# Reshaping a nanobody's interface with a Lar family protein

The starting design is a 125-residue nanobody modelled against a bacterial restriction alleviation protein of the Lar family.

Target sequence: MAEDKKHNCHVCGLYSEDLPWGKDGQSPTYIICDCCGVEFGNEDYTVESTKKYREEWIKKGAPWFISKAKPLNWSLERQLMNIPNKFK

Starting nanobody: EVQLVESGGGLVQPGGSLRLSCAASGFTFDIYPMSWVRQAPGKGLEWVATIGSSGASTYYVDSVKGRFTISRDNAKKSLYLQMNSLRAEDTAVYYCARIARGPGVPDDLSAFDHRGQGTLVTVSS

The two are predicted to dock like this:
């Protein structure tokens, strides 16, 4: 079943208990994603800007913005599966 | 021309407080995350704190959590660091740093594309 994935970063798919773009998906929080470092409401505003940010992030080795938050056995490929379909 | 000018450093006793300021000019301040970094005598640069472009989120190195508060005023194009409960190991030159737009990490100093000349904080008895 396709979830609306409102808890997931548009760039990297990281799950957040907070809703990065609010309950309506249109109210960005401007919180910085712990994983990819995007600021919700900024570089993730359009599909094109989201993909550009993601490409640059992956090119740099997909570093975590908060390195201590990176889970053991983290997989970039598995996390990218959680990106909302509109932003893939 | 991007300019970042730090101020507010000085000599303070352990347990004391200082408030650092950074005046920004030459760029659209409110679209950049900003950081404070510091360099202790004879050591490399250490990331201290980062604040998102709107001020909605803040991040700190563990050694300063609960003691330092980063803040910003986008209308005044200013970045601040309130430092409380200062310790001798906080002695350093403190720099205001702009994070380049795009992916970067606060503890990877290559993410900063500009910094000021620094302000010296000395914590000594």
């Amino acid at each position: 079943m396709a979830e609306d994935k409102k808890h997931n970063c548009h760039v990297c798919g990281l799950y957040s208990e907070d809703l990065p773009w609010g309950k309506d998906g249109q109210s960005p929080t401007y919180i910085i994603c712990d994983c990819c470092g995007v600021e919700f409401g900024n570089e993730d505003y359009t599909v094109e800007s989201t993909k550009k940010y993601r490409e640059e992030w992956i090119k740099k080795g997909a570093p975590w913005f908060i390195s201590k938050a990176k889970p053991l056995n983290w997989s970039l490929e598995r996390q990218l599966m959680n990106i909302p379909n509109k932003f893939k | 021309e991007v300019q970042l000018v730090e101020s507010g450093g000085g000599l303070v006793q352990p347990g004391g407080s200082l408030r650092l300021s950074c005046a920004a000019s030459g760029f659209t301040f409110d679209i950049y995350p900003m950081s404070w970094v510091r360099q202790a005598p004879g050591k490399g640069l250490e990331w201290v704190a980062t604040i998102g472009s709107s001020g909605a989120s803040t991040y700190y190195v563990d050694s300063v959590k609960g003691r330092f508060t980063i803040s910003r005023d986008n209308a005044k194009k200013s970045l601040y660091l309130q430092m409380n409960s200062l310790r001798a190991e906080d002695t350093a030159v403190y720099y205001c740093a702009r994070i380049a737009r795009g992916p970067g990490v606060p503890d990877d100093l290559s993410a900063f594309d500009h910094r000021g000349q620094g302000t010296l904080v000395t914590v000594s008895s």

All structures and binding effects described here are computed predictions, not laboratory measurements. Residues are numbered sequentially along each chain rather than by an antibody scheme.

The nanobody sits mainly on two of its loops. In CDR2, Ser53 and Ser54 hydrogen-bond to target Glu39, Ser54 and Ala56 lie against target Tyr30, and Tyr59 meets target Ile32, Phe65 and Ile66. In CDR3, Arg101 forms a salt bridge with target Glu43, Pro103 nestles against a target helix, and Val105 and Pro106 cover target Phe65. Framework Asp62 adds a salt bridge to target Lys68.

Each variant is made from the best design so far, the incumbent, and compared with it.

## The CDR3 tip and the CDR2 flank

Pro103→Tyr, in CDR3, is predicted to bind worse. Proline rests against target Tyr53, Glu56 and Trp57, while its backbone hydrogen-bonds to target Lys60. With tyrosine, the nanobody cannot be placed reliably, so one can only infer that the compact, rigid ring suits this spot better.

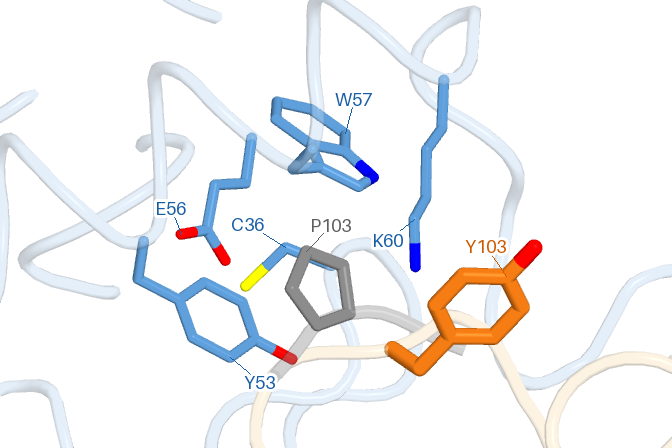
Pro103→Tyr laid onto the earlier design's pose, with the old side chain in gray, the new one in orange, and target Tyr53, Glu56, Trp57 and Lys60 in blue. Only one of the repeated predictions is pictured each time, with dashes for its possible hydrogen bonds; a bond that most other predictions lack is treated as absent in the text.

With Ser57→Ile, in CDR2, predicted affinity is lower. The serine only grazes target Tyr30, Ile31 and Ile32. A hydrophobic side chain might seem a natural partner for that strand, but the variant has no dependable binding arrangement.

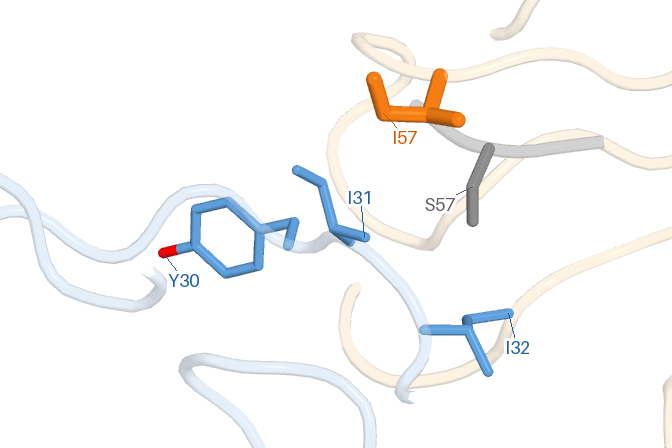
Ser57→Ile beside target Tyr30, Ile31 and Ile32.

Pro103→Asn is inferior by the score. The fit against the target helix gives way to an uncertain placement. Since a small polar residue and a large aromatic one both fall short, proline's shape and its restraint on the backbone probably matter.

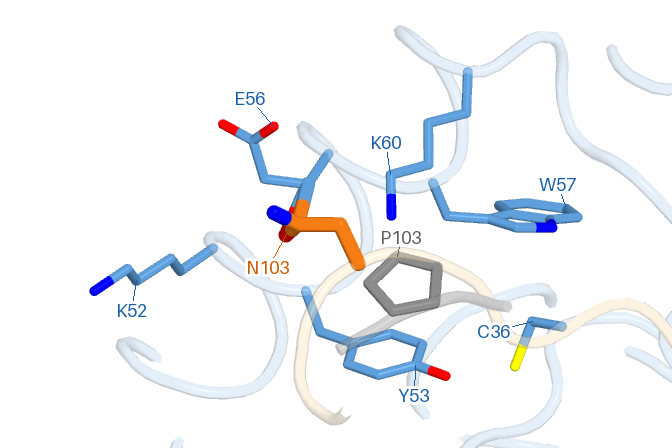
Pro103→Asn near target Tyr53, Glu56, Trp57 and Lys60.

Together, Ser57→Leu and Asp107→Thr are predicted to destabilize the complex. Binder Ser57 has little hold on the target, and Asp107, in CDR3, has no lasting contact. The variant's position is too uncertain to explain the loss, and the starting design remains the incumbent.

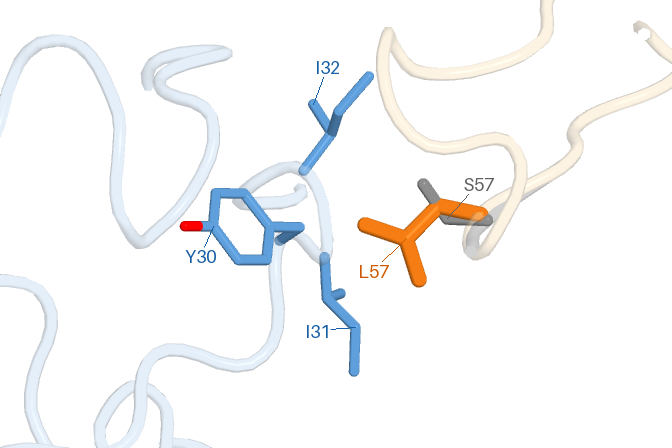
Ser57→Leu laid onto the earlier design's pose, beside target Tyr30, Ile31 and Ile32.

## Around target Tyr30, Glu39 and Phe65

Ser54→His, in CDR2, is predicted to bind far better. Histidine stays against target Tyr30, although the backbone hydrogen bond to target Glu39 drops out of this model, and binder Ala56 now also reaches target Ile31. A larger side chain plausibly covers the tyrosine ring better than serine can. His54 is carried forward.

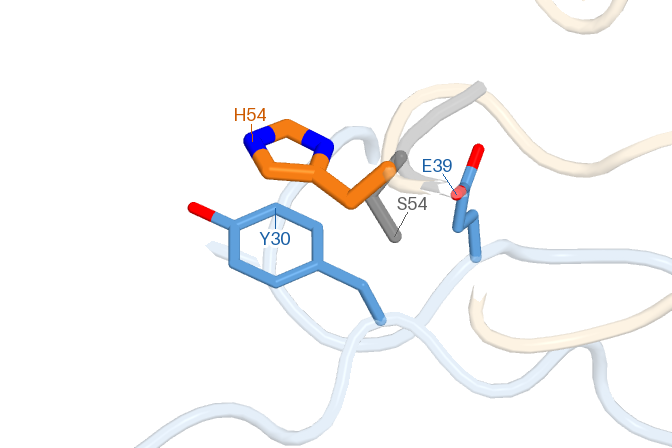
Ser54→His with target Tyr30 and Glu39.

Next door, Ser53→His gives a far lower predicted affinity. In the incumbent, serine hydrogen-bonds to target Glu39 and Asn42. Histidine keeps the bonding to Glu39 and presses against it, but loses Asn42. Elsewhere, binder Ala56, Val105 and Pro106 lose their packing with target Ile31, Pro63 and Phe65 respectively, while binder Asp107 takes up contact with that phenylalanine. Bulk here seems to disturb the seating of both loops.

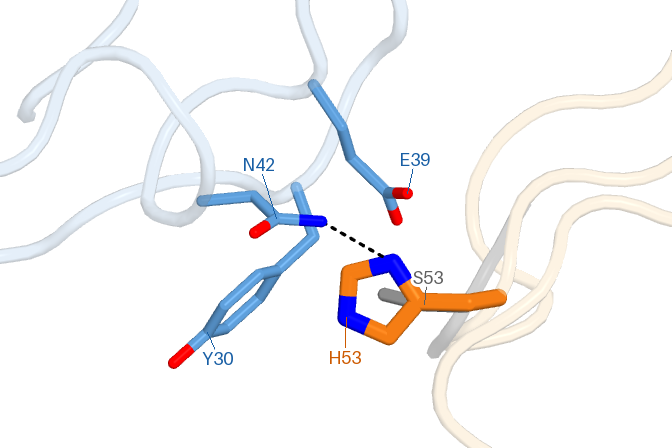
Ser53→His among target Tyr30, Glu39 and Asn42.

Gly104→His, in CDR3, is predicted to stabilize the complex greatly. Glycine merely brushes target Tyr53 and Phe65, whereas histidine lies against the phenylalanine. Binder Arg101 also gains packing with target Glu43, and the backbone of binder Gly102 hydrogen-bonds to the same glutamate. The ring probably uses aromatic surface that glycine leaves uncovered. The incumbent now carries His54 and His104.

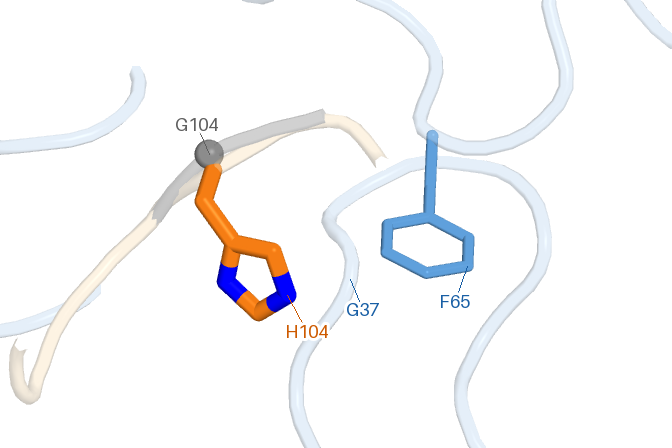
Gly104→His with target Gly37 and Phe65.

## Along target Ile32, Asn42 and Glu43

The Ser57→Thr variant is predicted to bind worse. In the current incumbent, Ser57 has settled against target Ile32 and hydrogen-bonds to its backbone. Threonine instead leans on target Ile31, and the links from binder Ala56 to target Ile31 and from binder Gly102 to target Glu43 disappear. Threonine also has a hydroxyl, but its extra methyl may keep that group from lining up.

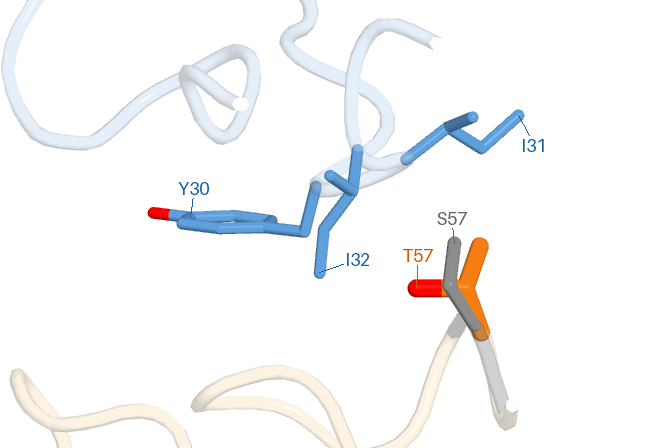
Ser57→Thr alongside target Tyr30, Ile31 and Ile32.

Pairing Ile31→Pro in CDR1 with Arg101→Ser in CDR3 lowers predicted affinity. Binder Ile31 makes a backbone hydrogen bond to target Asn42, which proline hardly reaches. Arginine bonds to target Asn42 and pairs its charge with target Glu43, while the short, neutral serine holds neither. Binder Ser53 picks up the asparagine, but binder Gly102 loses the glutamate. Either replacement could be responsible.

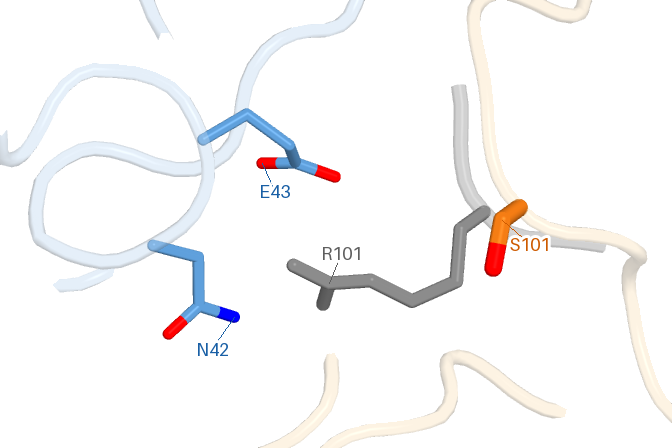
Arg101→Ser with target Asn42 and Glu43.

Gly102→Arg is far inferior by the score. Glycine bonds through its backbone to target Glu43. Although a positive charge beside that glutamate looks attractive, the variant finds no trustworthy placement. The loop may need glycine's small size or flexibility here.

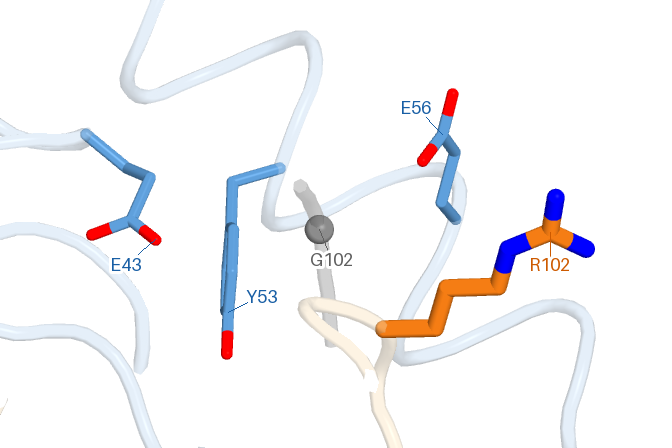
Gly102→Arg near target Glu43, Tyr53 and Glu56.

Arg101→Gly with Pro106→Ala is predicted to destabilize the complex. Glycine gives up arginine's hold on target Asn42 and Glu43, and the backbone bonds from binder Ile31 and Gly102 to those residues go too. Alanine stays on target Phe65 and adds a backbone-to-backbone hydrogen bond with it, while binder Ser53 and Tyr59 gain bonds to target Asn42 and Ile32 respectively. Losing arginine may outweigh these gains, though neither replacement is tested alone.

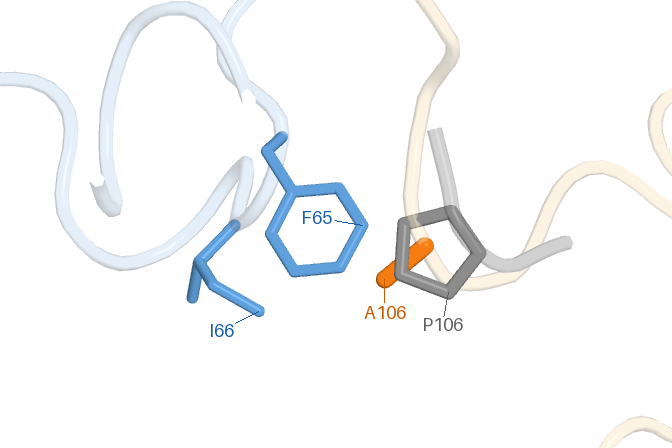
Pro106→Ala beside target Phe65 and Ile66.

Predicted affinity is lower for Ile31→Gln combined with His54→Val. Glutamine loses the backbone bond to target Asn42. Valine still meets target Tyr30, but packing is lost between binder Ala56 and target Ile31, and between binder Arg101 and target Glu43. A short, branched side chain may cover the tyrosine less well, although the cost could lie with either replacement.

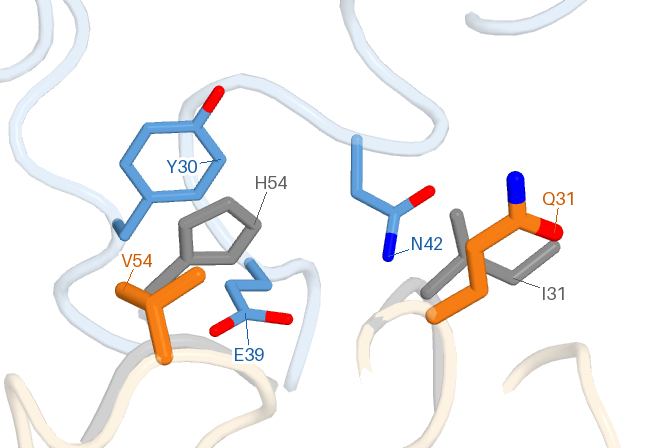
His54→Val and Ile31→Gln with target Tyr30, Glu39 and Asn42.

Ser57→Leu, this time alone, is predicted to bind far worse. Leucine lies against target Ile31 and Ile32 but has no hydroxyl to bond to the strand's backbone. The salt bridge from binder Asp62 to target Lys68 also breaks. Added hydrophobic contact apparently cannot substitute for serine's close fit.

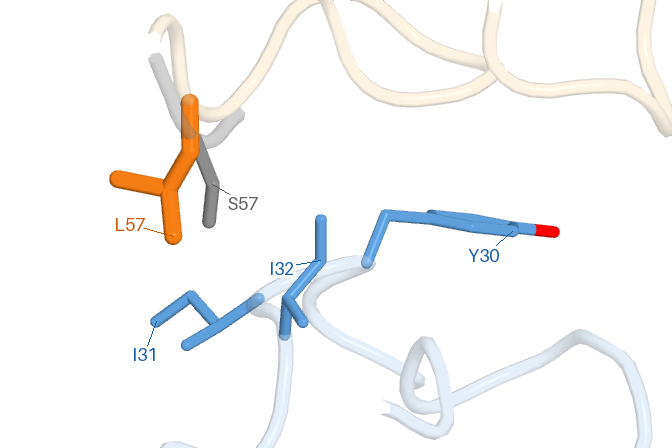
Ser57→Leu next to target Tyr30, Ile31 and Ile32.

## The Phe65 patch, the helix and the Tyr30 edge

His104→Tyr together with Pro106→Val is superior by the score. Tyrosine keeps a ring against target Phe65. Valine touches target Phe65 and Ile66 and forms a backbone-to-backbone hydrogen bond with the phenylalanine. Alanine makes that bond too, probably because both have the backbone NH that proline lacks. Target Glu43 loses its packing with binder Arg101 and its bond to binder Gly102. Both replacements join the incumbent, and the credit cannot be divided between them.

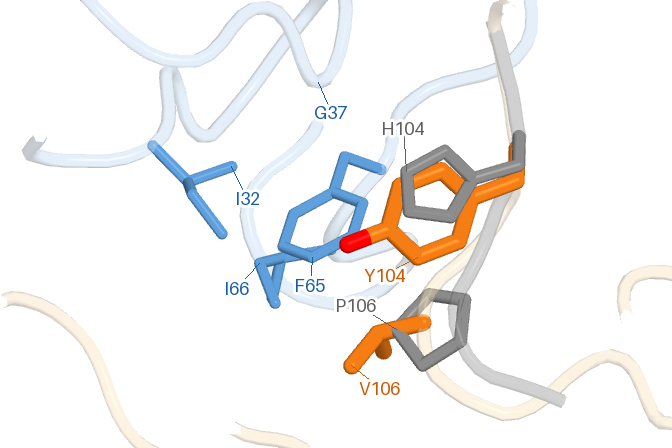
His104→Tyr and Pro106→Val with target Ile32, Gly37, Phe65 and Ile66.

Gly102→Trp lowers predicted affinity. Glycine now only skims target Tyr53 and Glu56, and tryptophan, for all its size, only skims target Tyr53 and Lys60. Binder Arg101 regains its salt bridge to target Glu43, while target Asn42 trades its bonds with binder Ile31 and Arg101 for a bond with binder Ser53. The bulk seems to shift its neighbours without adding useful packing.

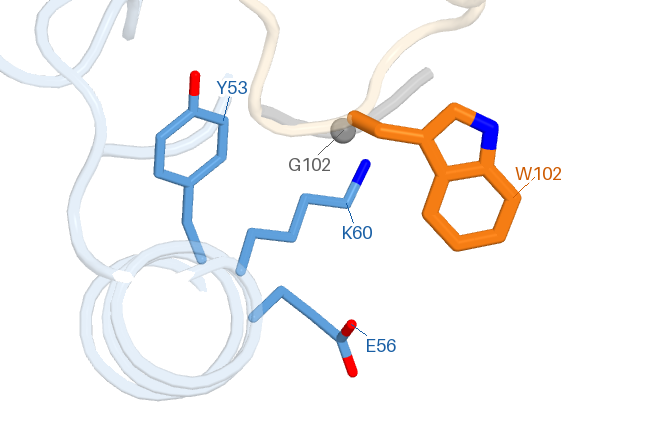
Gly102→Trp near target Tyr53, Glu56 and Lys60.

Ile31→Lys with His54→Met leaves predicted affinity essentially unchanged. Lysine preserves the backbone bond to target Asn42. Methionine, like histidine in this incumbent, rests on target Tyr30 and bonds through its backbone to target Glu39, though binder Ala56 slips off target Ile31. The pair appears tolerated, but the incumbent stays.

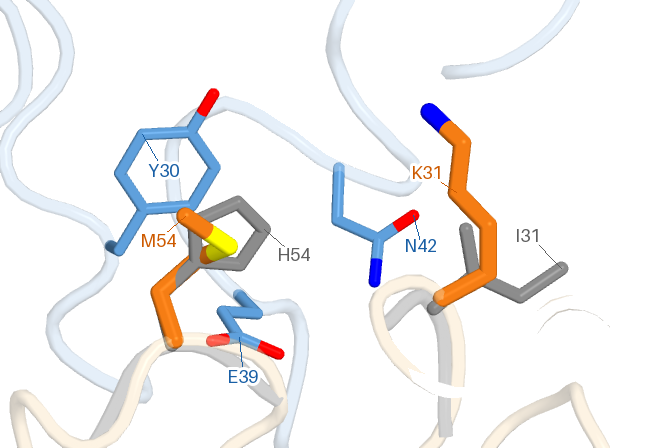
His54→Met and Ile31→Lys with target Tyr30, Glu39 and Asn42.

## The interface as a whole

The best design overall carries Ser54→His, Gly104→Tyr and Pro106→Val. It is predicted to bind far better than the starting nanobody, and its interface is modelled with confidence.

Final nanobody: EVQLVESGGGLVQPGGSLRLSCAASGFTFDIYPMSWVRQAPGKGLEWVATIGSHGASTYYVDSVKGRFTISRDNAKKSLYLQMNSLRAEDTAVYYCARIARGPYVVDDLSAFDHRGQGTLVTVSS

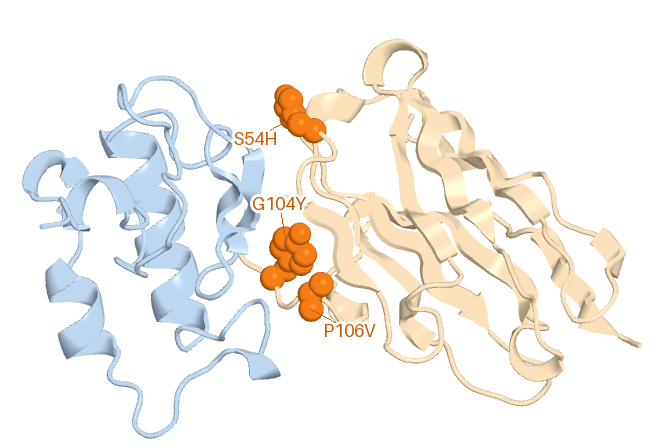
The whole final complex, with the target in pale blue, the binder in pale orange and the side chains that differ from the start as orange spheres.

The predictions favor a binder that covers the target's aromatic residues Tyr30 and Phe65. At binder position 54, that means a sizeable side chain such as histidine, with methionine tolerated in the pairing tried. At binder position 104 it means an aromatic ring, which does best as tyrosine alongside Val106, a hydrophobic residue whose backbone is free to hydrogen-bond. Binder Tyr59 and Val105 complete the packing around target Phe65 and Pro63.

Polar contacts support these patches. The favored design keeps binder Ser53 on target Glu39, binder Arg101 and the backbone of binder Ile31 on target Asn42, binder Ser57 on the backbone of target Ile32, and binder Asp62 opposite target Lys68. The predictions argue against enlarging binder Ser53, Ser57 or Gly102, against replacing binder Pro103 at the target helix and, less certainly, against shortening binder Arg101.